# Fitting a nanobody to an XRE family transcriptional regulator

The site on this XRE family transcriptional regulator poses a problem of mixed chemistry. One helix displays alanines and methionines close to acidic side chains, so a binder must cover greasy surface without stranding charges away from water or hydrogen-bond partners. All structures and binding effects described here are computed predictions, not measurements.

Target sequence: MLPKKGKKLHLDEEDVAFAMMIAEALDTDLGRTHQGVKTAMRWTGASERSVKHWFAGSHAPRGRHLVALMRNSNPVLTRILVAAGRRDVLLALEVATLRSRLEAMLALLDQFSIDGAHDPARREA

Starting nanobody: QVQLVESGGGLVQAGGSLRLSCAASGFTVNDNAFGWYRQAPGKQRELVAAIRSSDNTFYADFVKGRFTISRGNAKNTVYLQMNSLSVEDTAVYYCATLILNISDGSIKAYWGQGTQVTVSS

Predicted starting complex, target first:
Amino acid sequence: MLPKKGKKLHLDEEDVAFAMMIAEALDTDLGRTHQGVKTAMRWTGASERSVKHWFAGSHAPRGRHLVALMRNSNPVLTRILVAAGRRDVLLALEVATLRSRLEAMLALLDQFSIDGAHDPARREA
Amino acid sequence: QVQLVESGGGLVQAGGSLRLSCAASGFTVNDNAFGWYRQAPGKQRELVAAIRSSDNTFYADFVKGRFTISRGNAKNTVYLQMNSLSVEDTAVYYCATLILNISDGSIKAYWGQGTQVTVSS
């Protein structure tokens, strides 16, 4: 028998893809360390065993654990929004974040460069 | 098209070693995540080892330091070095890779056809 081409072999392909996606996101955010496992345990309330399975990609987080990861981890949230076909939401969040950062930088620059642009005497009628 | 080809399986005596290879083609991204999975008759498929885009590695608990996943020079080739094999390791071994299409947001895992590992006592 000739080997089949390597696309799909069994019924659980989508579940495996999801587990791999979450594992990639967790690795991006927290890396491979024991500290990362403890952090995810704090975020979710899940057992160490469950969290280690998520990092390995052998099991996916479900229900409330997935929501907790989305709440605490931007890489997880980003991957979920992309997978859900909601890049519009992701773009909107990125734009809002950029605007916030720009406003904070401008405020900081005003602190260091205030020499008369906002002089109250110049505004007197 | 994306294709994954496993090789290196075969018959080995308990305590012996095998090195499995997984070559991926059909894309040019060279830091994809890969996983090795196995399925014994009558059992569900289970993760054996994974290598992330970062090259961080993860192993199932049953591996117990006996197996090592690594990436080849081409980055789209992955190996599983399997030492101290036991009869319980007998299974079909599959590699899988995750492909992220940033332009349309699609995320899909691709699988090889599998390579048989048989460990005799």

Numbering runs sequentially along each chain, not by an antibody scheme. Each mutant edits the running best, initially the starting nanobody, and is compared with it.

## Mutant 1

With Asn56 to Asp, predicted association with the target deteriorates sharply. In CDR2, Asn56 hydrogen-bonds to target Asp27 and rests against target Arg32. The mutant cannot be placed reliably, plausibly because aspartate sets one negative charge against another.

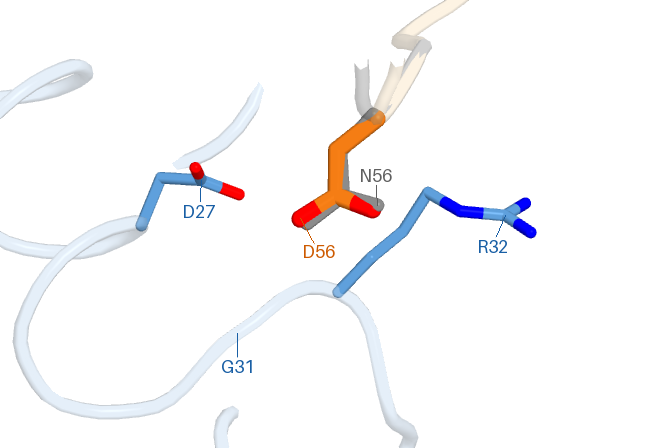
Asn56 (gray) to Asp (orange), overlaid on the earlier pose, with target Asp27, Gly31 and Arg32 in blue. Dashes in these pictures mark polar contacts in a single prediction; the text goes by what most predictions agree on, which may be fewer bonds.

## Mutant 2

In the Arg52 to Leu variant, the binder's modelled hold is far weaker. Arg52 of CDR2 lies along target Ala23, Glu24 and Asp27 and hydrogen-bonds to the backbone of target Phe55 and Ala56. Leucine offers neither side-chain hydrogen bonds nor positive charge, which may be why no dependable complex emerges.

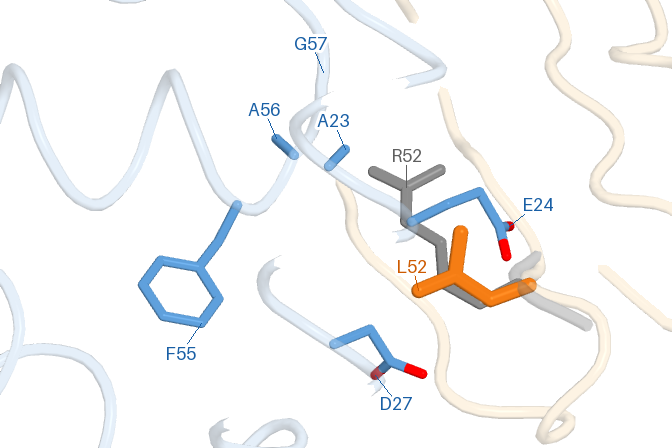
Arg52 to Leu, overlaid on the earlier pose, near target Glu24, Asp27, Phe55 and Ala56.

## Mutant 3

Relative to the running best, Ala33 to Lys is predicted to bind far worse. Ala33 in CDR1 sits against target Glu24. Lysine would complement that charge, yet the binder's position becomes uncertain, suggesting too little room for a long side chain.

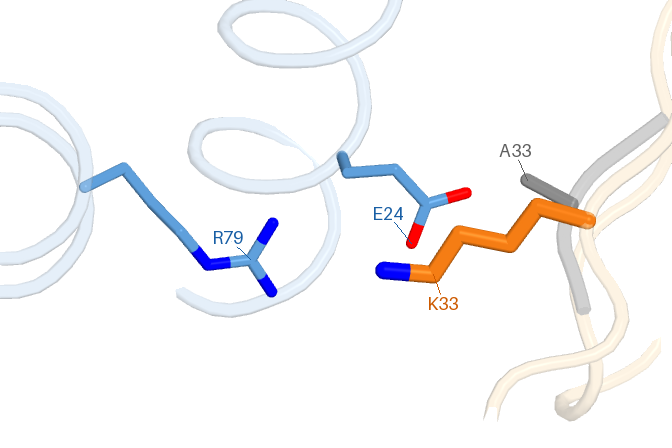
Ala33 to Lys, overlaid on the earlier pose, near target Glu24 and Arg79.

## Mutant 4

Ala33 to Pro with Arg52 to Ile: a large predicted impairment. No clear binding geometry remains. Isoleucine cannot reproduce arginine's hydrogen bonds to the target backbone, and proline may distort CDR1 beside target Glu24, but their effects cannot be separated.

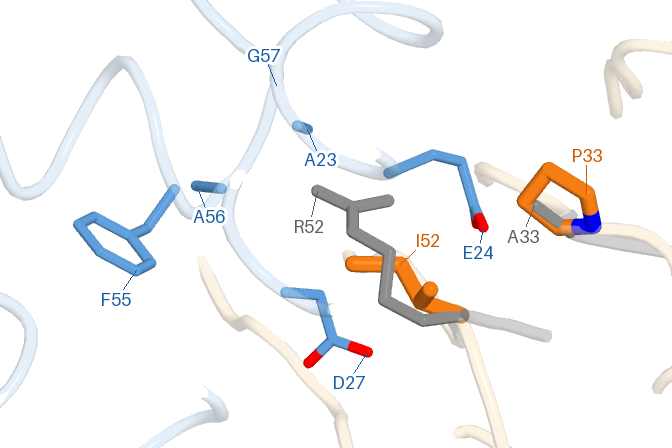
Arg52 to Ile and Ala33 to Pro, overlaid on the earlier pose, near target Glu24, Asp27 and Phe55.

## Mutant 5

In this model, Arg52 to Ile with Leu98 to Arg appears to leave the binder far worse at binding. Leu98 in CDR3 covers target Met20 and Met21. The mutant has no trustworthy placement, perhaps because it both loses the Arg52 hydrogen bonds and brings a charge to these nonpolar methionines.

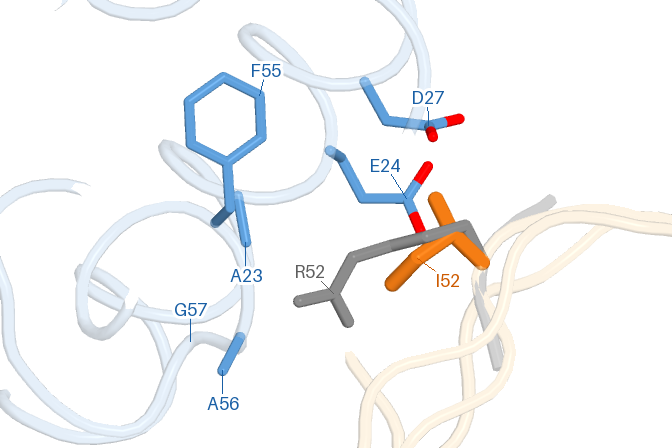
Arg52 to Ile, overlaid on the earlier pose, near target Asp27, Phe55 and Ala56.

## Mutant 6

Per the model, Ala96 to Met greatly enhances recognition of the target. At the base of CDR3, alanine only grazes target Met20, whereas methionine settles against both Met20 and Ala17 of the target. The longer, flexible side chain probably fills spare hydrophobic space.

Among other shifts, binder Arg45 gains a salt bridge to target Glu13, and binder Ala109 leaves target Ala17. This mutant becomes the running best.

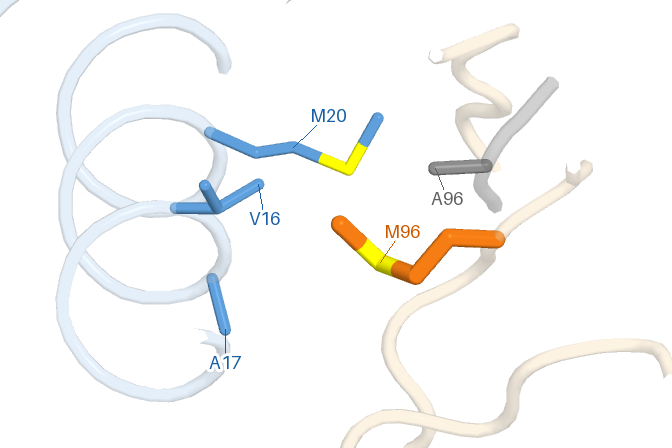
Ala96 to Met, with target Val16, Ala17 and Met20.

## Mutant 7

With Asn56 to Tyr, computed association deteriorates steeply. Asparagine's small amide hydrogen-bonds to target Asp27 beside target Arg32, while the tyrosine version finds no convincing arrangement. Taken with the aspartate result, this suggests that both size and charge matter here.

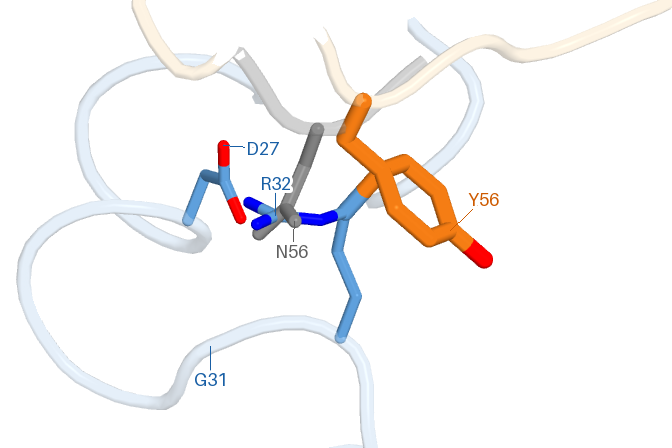
Asn56 to Tyr, with target Asp27, Gly31 and Arg32.

## Mutant 8

In the variant combining Ser53 to Thr and Leu98 to Tyr, the predicted hold is stronger. Thr53 in CDR2 keeps serine's hydrogen bonds to target Glu24 and, with an extra methyl group, also presses against it. Tyr98 still covers target Met20 and Met21 and extends to target Ala17.

Binder Leu100 gains contact with target Met21 and Ala83, though binder Arg45 loses its salt bridge. Either edit could help by adding surface while preserving existing chemistry. Both are carried forward.

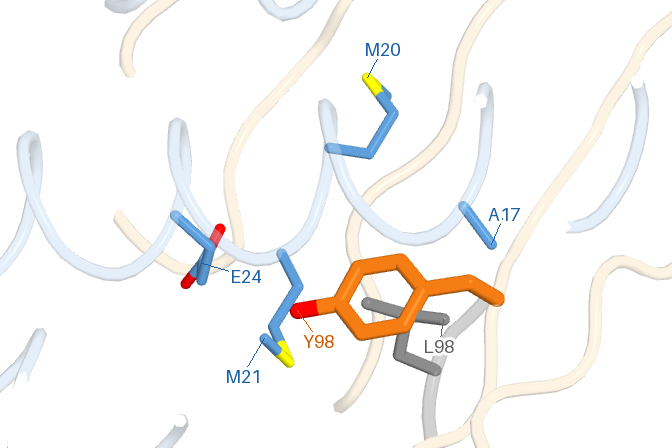
Leu98 to Tyr, with target Ala17, Met20, Met21 and Glu24.

## Mutant 9

Relative to the running best, Gly105 to Arg is expected to bind far worse. This CDR3 glycine skims target Val82 and Ala83, while arginine meets target Gly85. The contacts do not explain the drop, though the loop may need glycine's backbone freedom.

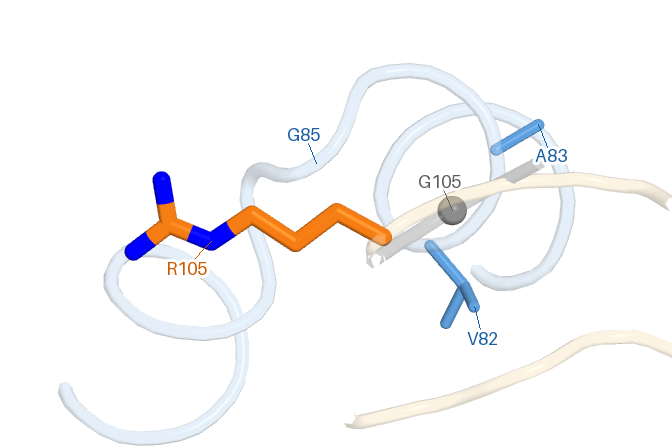
Gly105 to Arg, with target Val82, Ala83 and Gly85.

## Mutant 10

Asn30 to Ser, Met96 to Ala and Ile107 to Leu together: a predicted improvement. Position 30 in CDR1 makes no lasting contact either way. Ala96 gives up methionine's packing against target Val16 and Met20. Leu107 in CDR3 keeps target Ala17 and Met21 and trades target Ala83 for Phe18.

Binder Tyr98 now also reaches target Glu24. Leucine's branching may suit the helix better, and Tyr98 may make Met96 less useful, but neither idea is tested alone. All three edits enter the running best.

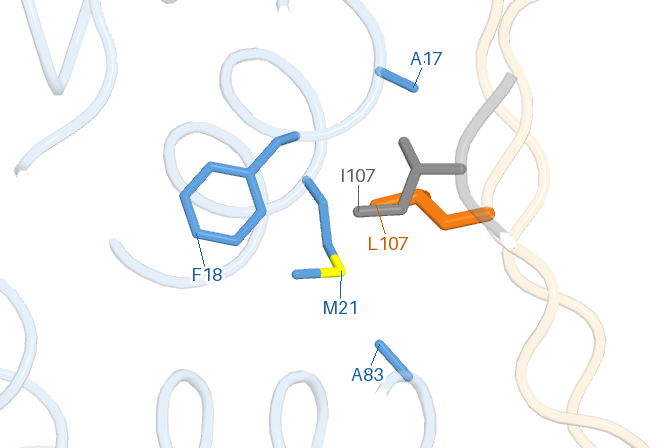
Ile107 to Leu, with target Ala17, Phe18, Met21 and Ala83.

## Mutant 11

In this model, Asn101 to Ser appears to leave binding about the same. Both small polar residues merely brush target Val82, so this CDR3 side chain probably contributes little. The running best keeps asparagine.

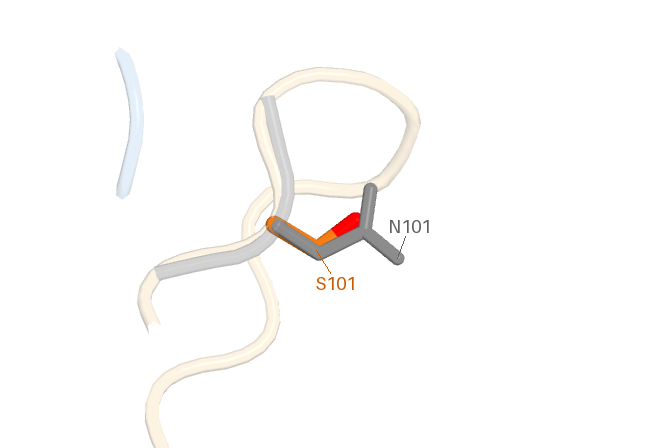
Asn101 to Ser, with no target residue close enough to draw.

## Mutant 12

Per the model, combining Phe34 to Gln, Ala50 to Lys and Tyr98 to Asn severely impairs recognition. The binder no longer docks convincingly. Asparagine is probably too small and polar to replace tyrosine across target Ala17, Met20, Met21 and Glu24. Phe34 in CDR1 and Ala50 in CDR2 hardly reach the target, but their replacements could disturb the nanobody's own structure, so no single edit takes the blame.

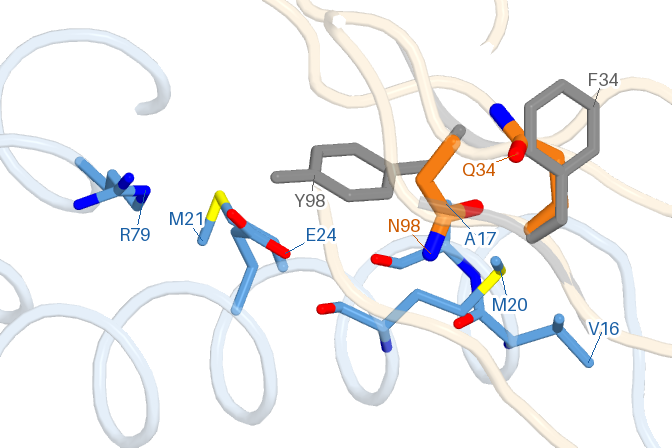
Tyr98 to Asn and Phe34 to Gln, overlaid on the earlier pose, near target Ala17, Met20, Met21 and Glu24.

## Mutant 13

With Phe58 to Leu and Ala109 to Leu, modelled association deteriorates greatly. Phe58 in CDR2 nestles against target Arg32, Phe55 and Ala56, and leucine loses the Phe55 contact. In CDR3, Leu109 adds target Glu13 and Val16 to the existing contact with target Ala17, while binder Leu47, Arg52 and Tyr98 all lose some packing. The missing ring or the added bulk could be responsible.

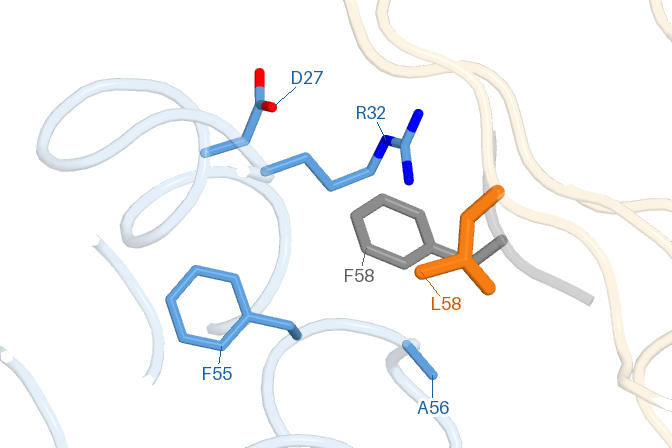
Phe58 to Leu, with target Arg32, Phe55 and Ala56.

## Mutant 14

In the Leu100 to Tyr variant, the computed hold is much weaker. Leu100 in CDR3 fits against target Arg79, Val82 and Ala83, of which tyrosine retains only Val82. Binder Leu107 also loses target Phe18, although binder Tyr98 gains a hydrogen bond to target Arg79. The ring seems too bulky for this spot.

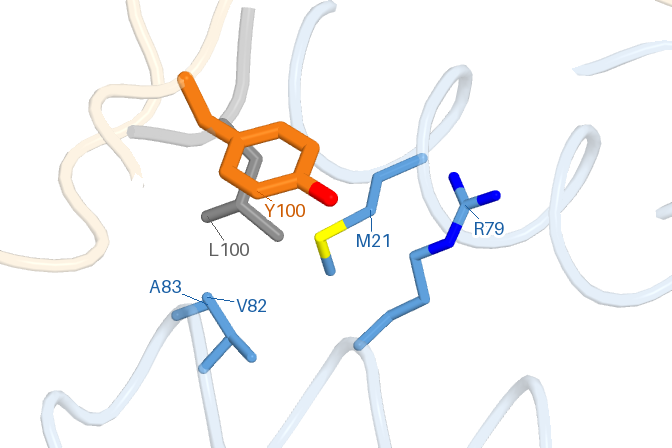
Leu100 to Tyr, with target Met21, Arg79, Val82 and Ala83.

## Mutant 15

Relative to the running best, Gly35 to Ile with Phe58 to Asn is predicted to bind worse. Ile35 in CDR1 leans on target Met20, which glycine scarcely reaches. Asn58 keeps target Ala56 but loses target Arg32 and Phe55. The new packing may partly offset the missing ring, though neither edit is isolated.

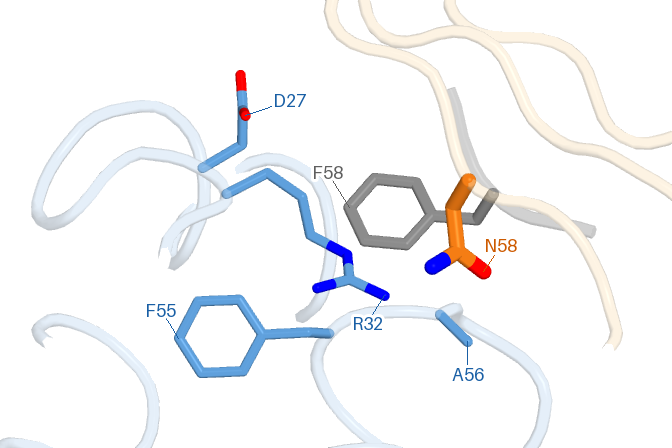
Phe58 to Asn, with target Arg32, Phe55 and Ala56.

## Mutant 16

Phe34 to Leu, Asn56 to Arg and Leu107 to Phe together: a predicted impairment. Position 34 stays marginal to target Met20. Arg56 replaces the hydrogen bond to target Asp27 with a salt bridge, and Phe107 exchanges target Met21 for Ala83. Binder Tyr98 loses target Glu24 and binder Leu100 loses target Arg79, hinting that the larger side chains unsettle the fit despite the favorable charge pairing.

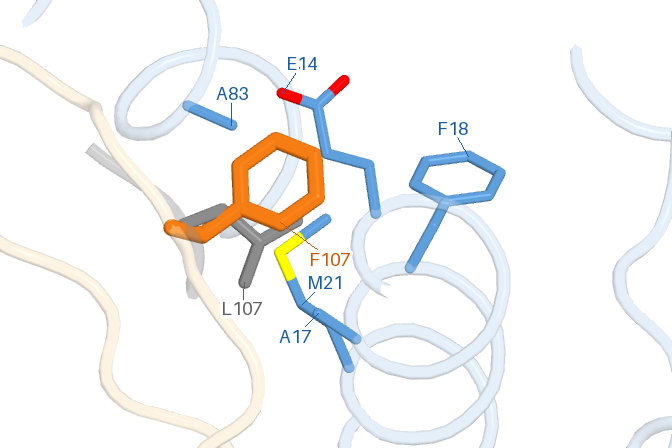
Leu107 to Phe, with target Ala17, Phe18, Met21 and Ala83.

## Mutant 17

In this model, Ile102 to Lys appears to leave the binder no better or worse. This CDR3 isoleucine sits at the fringe of target Val82 and Arg87. Lys102 makes a backbone hydrogen bond to that arginine, with no evident net benefit, and is not kept.

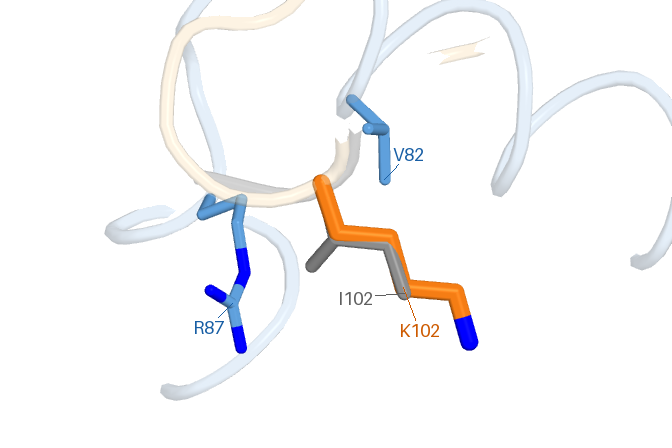
Ile102 to Lys, with target Val82 and Arg87.

## What the predictions favor

Mutant 10 is the best design overall and is predicted to bind far better than the start. It carries Asn30 to Ser, Ser53 to Thr, Leu98 to Tyr and Ile107 to Leu, with position 96 back at alanine.

Final nanobody: QVQLVESGGGLVQAGGSLRLSCAASGFTVSDNAFGWYRQAPGKQRELVAAIRTSDNTFYADFVKGRFTISRGNAKNTVYLQMNSLSVEDTAVYYCATYILNISDGSLKAYWGQGTQVTVSS

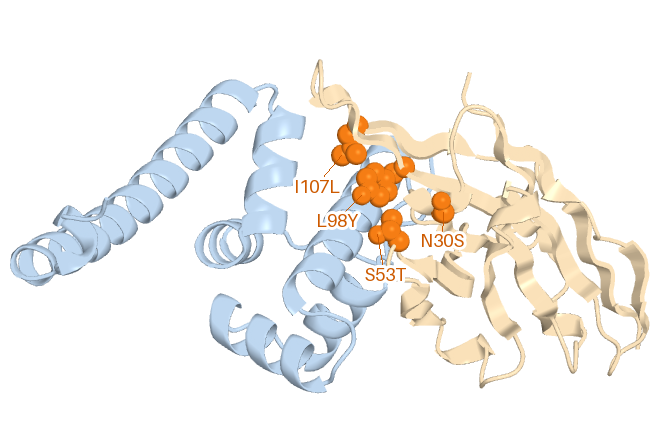
The final complex, with the target pale blue, the binder pale orange and side chains that differ from the start as orange spheres.

Against target Glu24 and Asp27, the predictions favor a CDR2 rich in hydrogen-bond donors: hydroxyl groups at binder positions 53 and 54, a compact amide at 56, and Arg52 reaching across to the target backbone. Beside them, they favor an aromatic ring at binder position 58.

Against the nonpolar helical surfaces, they favor closely fitted CDR3 side chains. Binder Tyr98 covers target Met20 and Met21, binder Leu107 meets target Ala17 and Phe18, and binder Leu100 meets target Val82 and Ala83. Framework Tyr37 and Trp111 cover target Val16. Methionine at binder position 96 helps greatly in the starting context, though the best design does without it.

The predictions argue against removing binder Arg52 or placing an acid or a large ring at 56. They also disfavor lysine at 33, tyrosine at 100 and arginine at 105, while the peripheral positions 101 and 102 tolerate the edits tried. Added bulk or complementary charge appears useful only where it leaves the surrounding fit intact.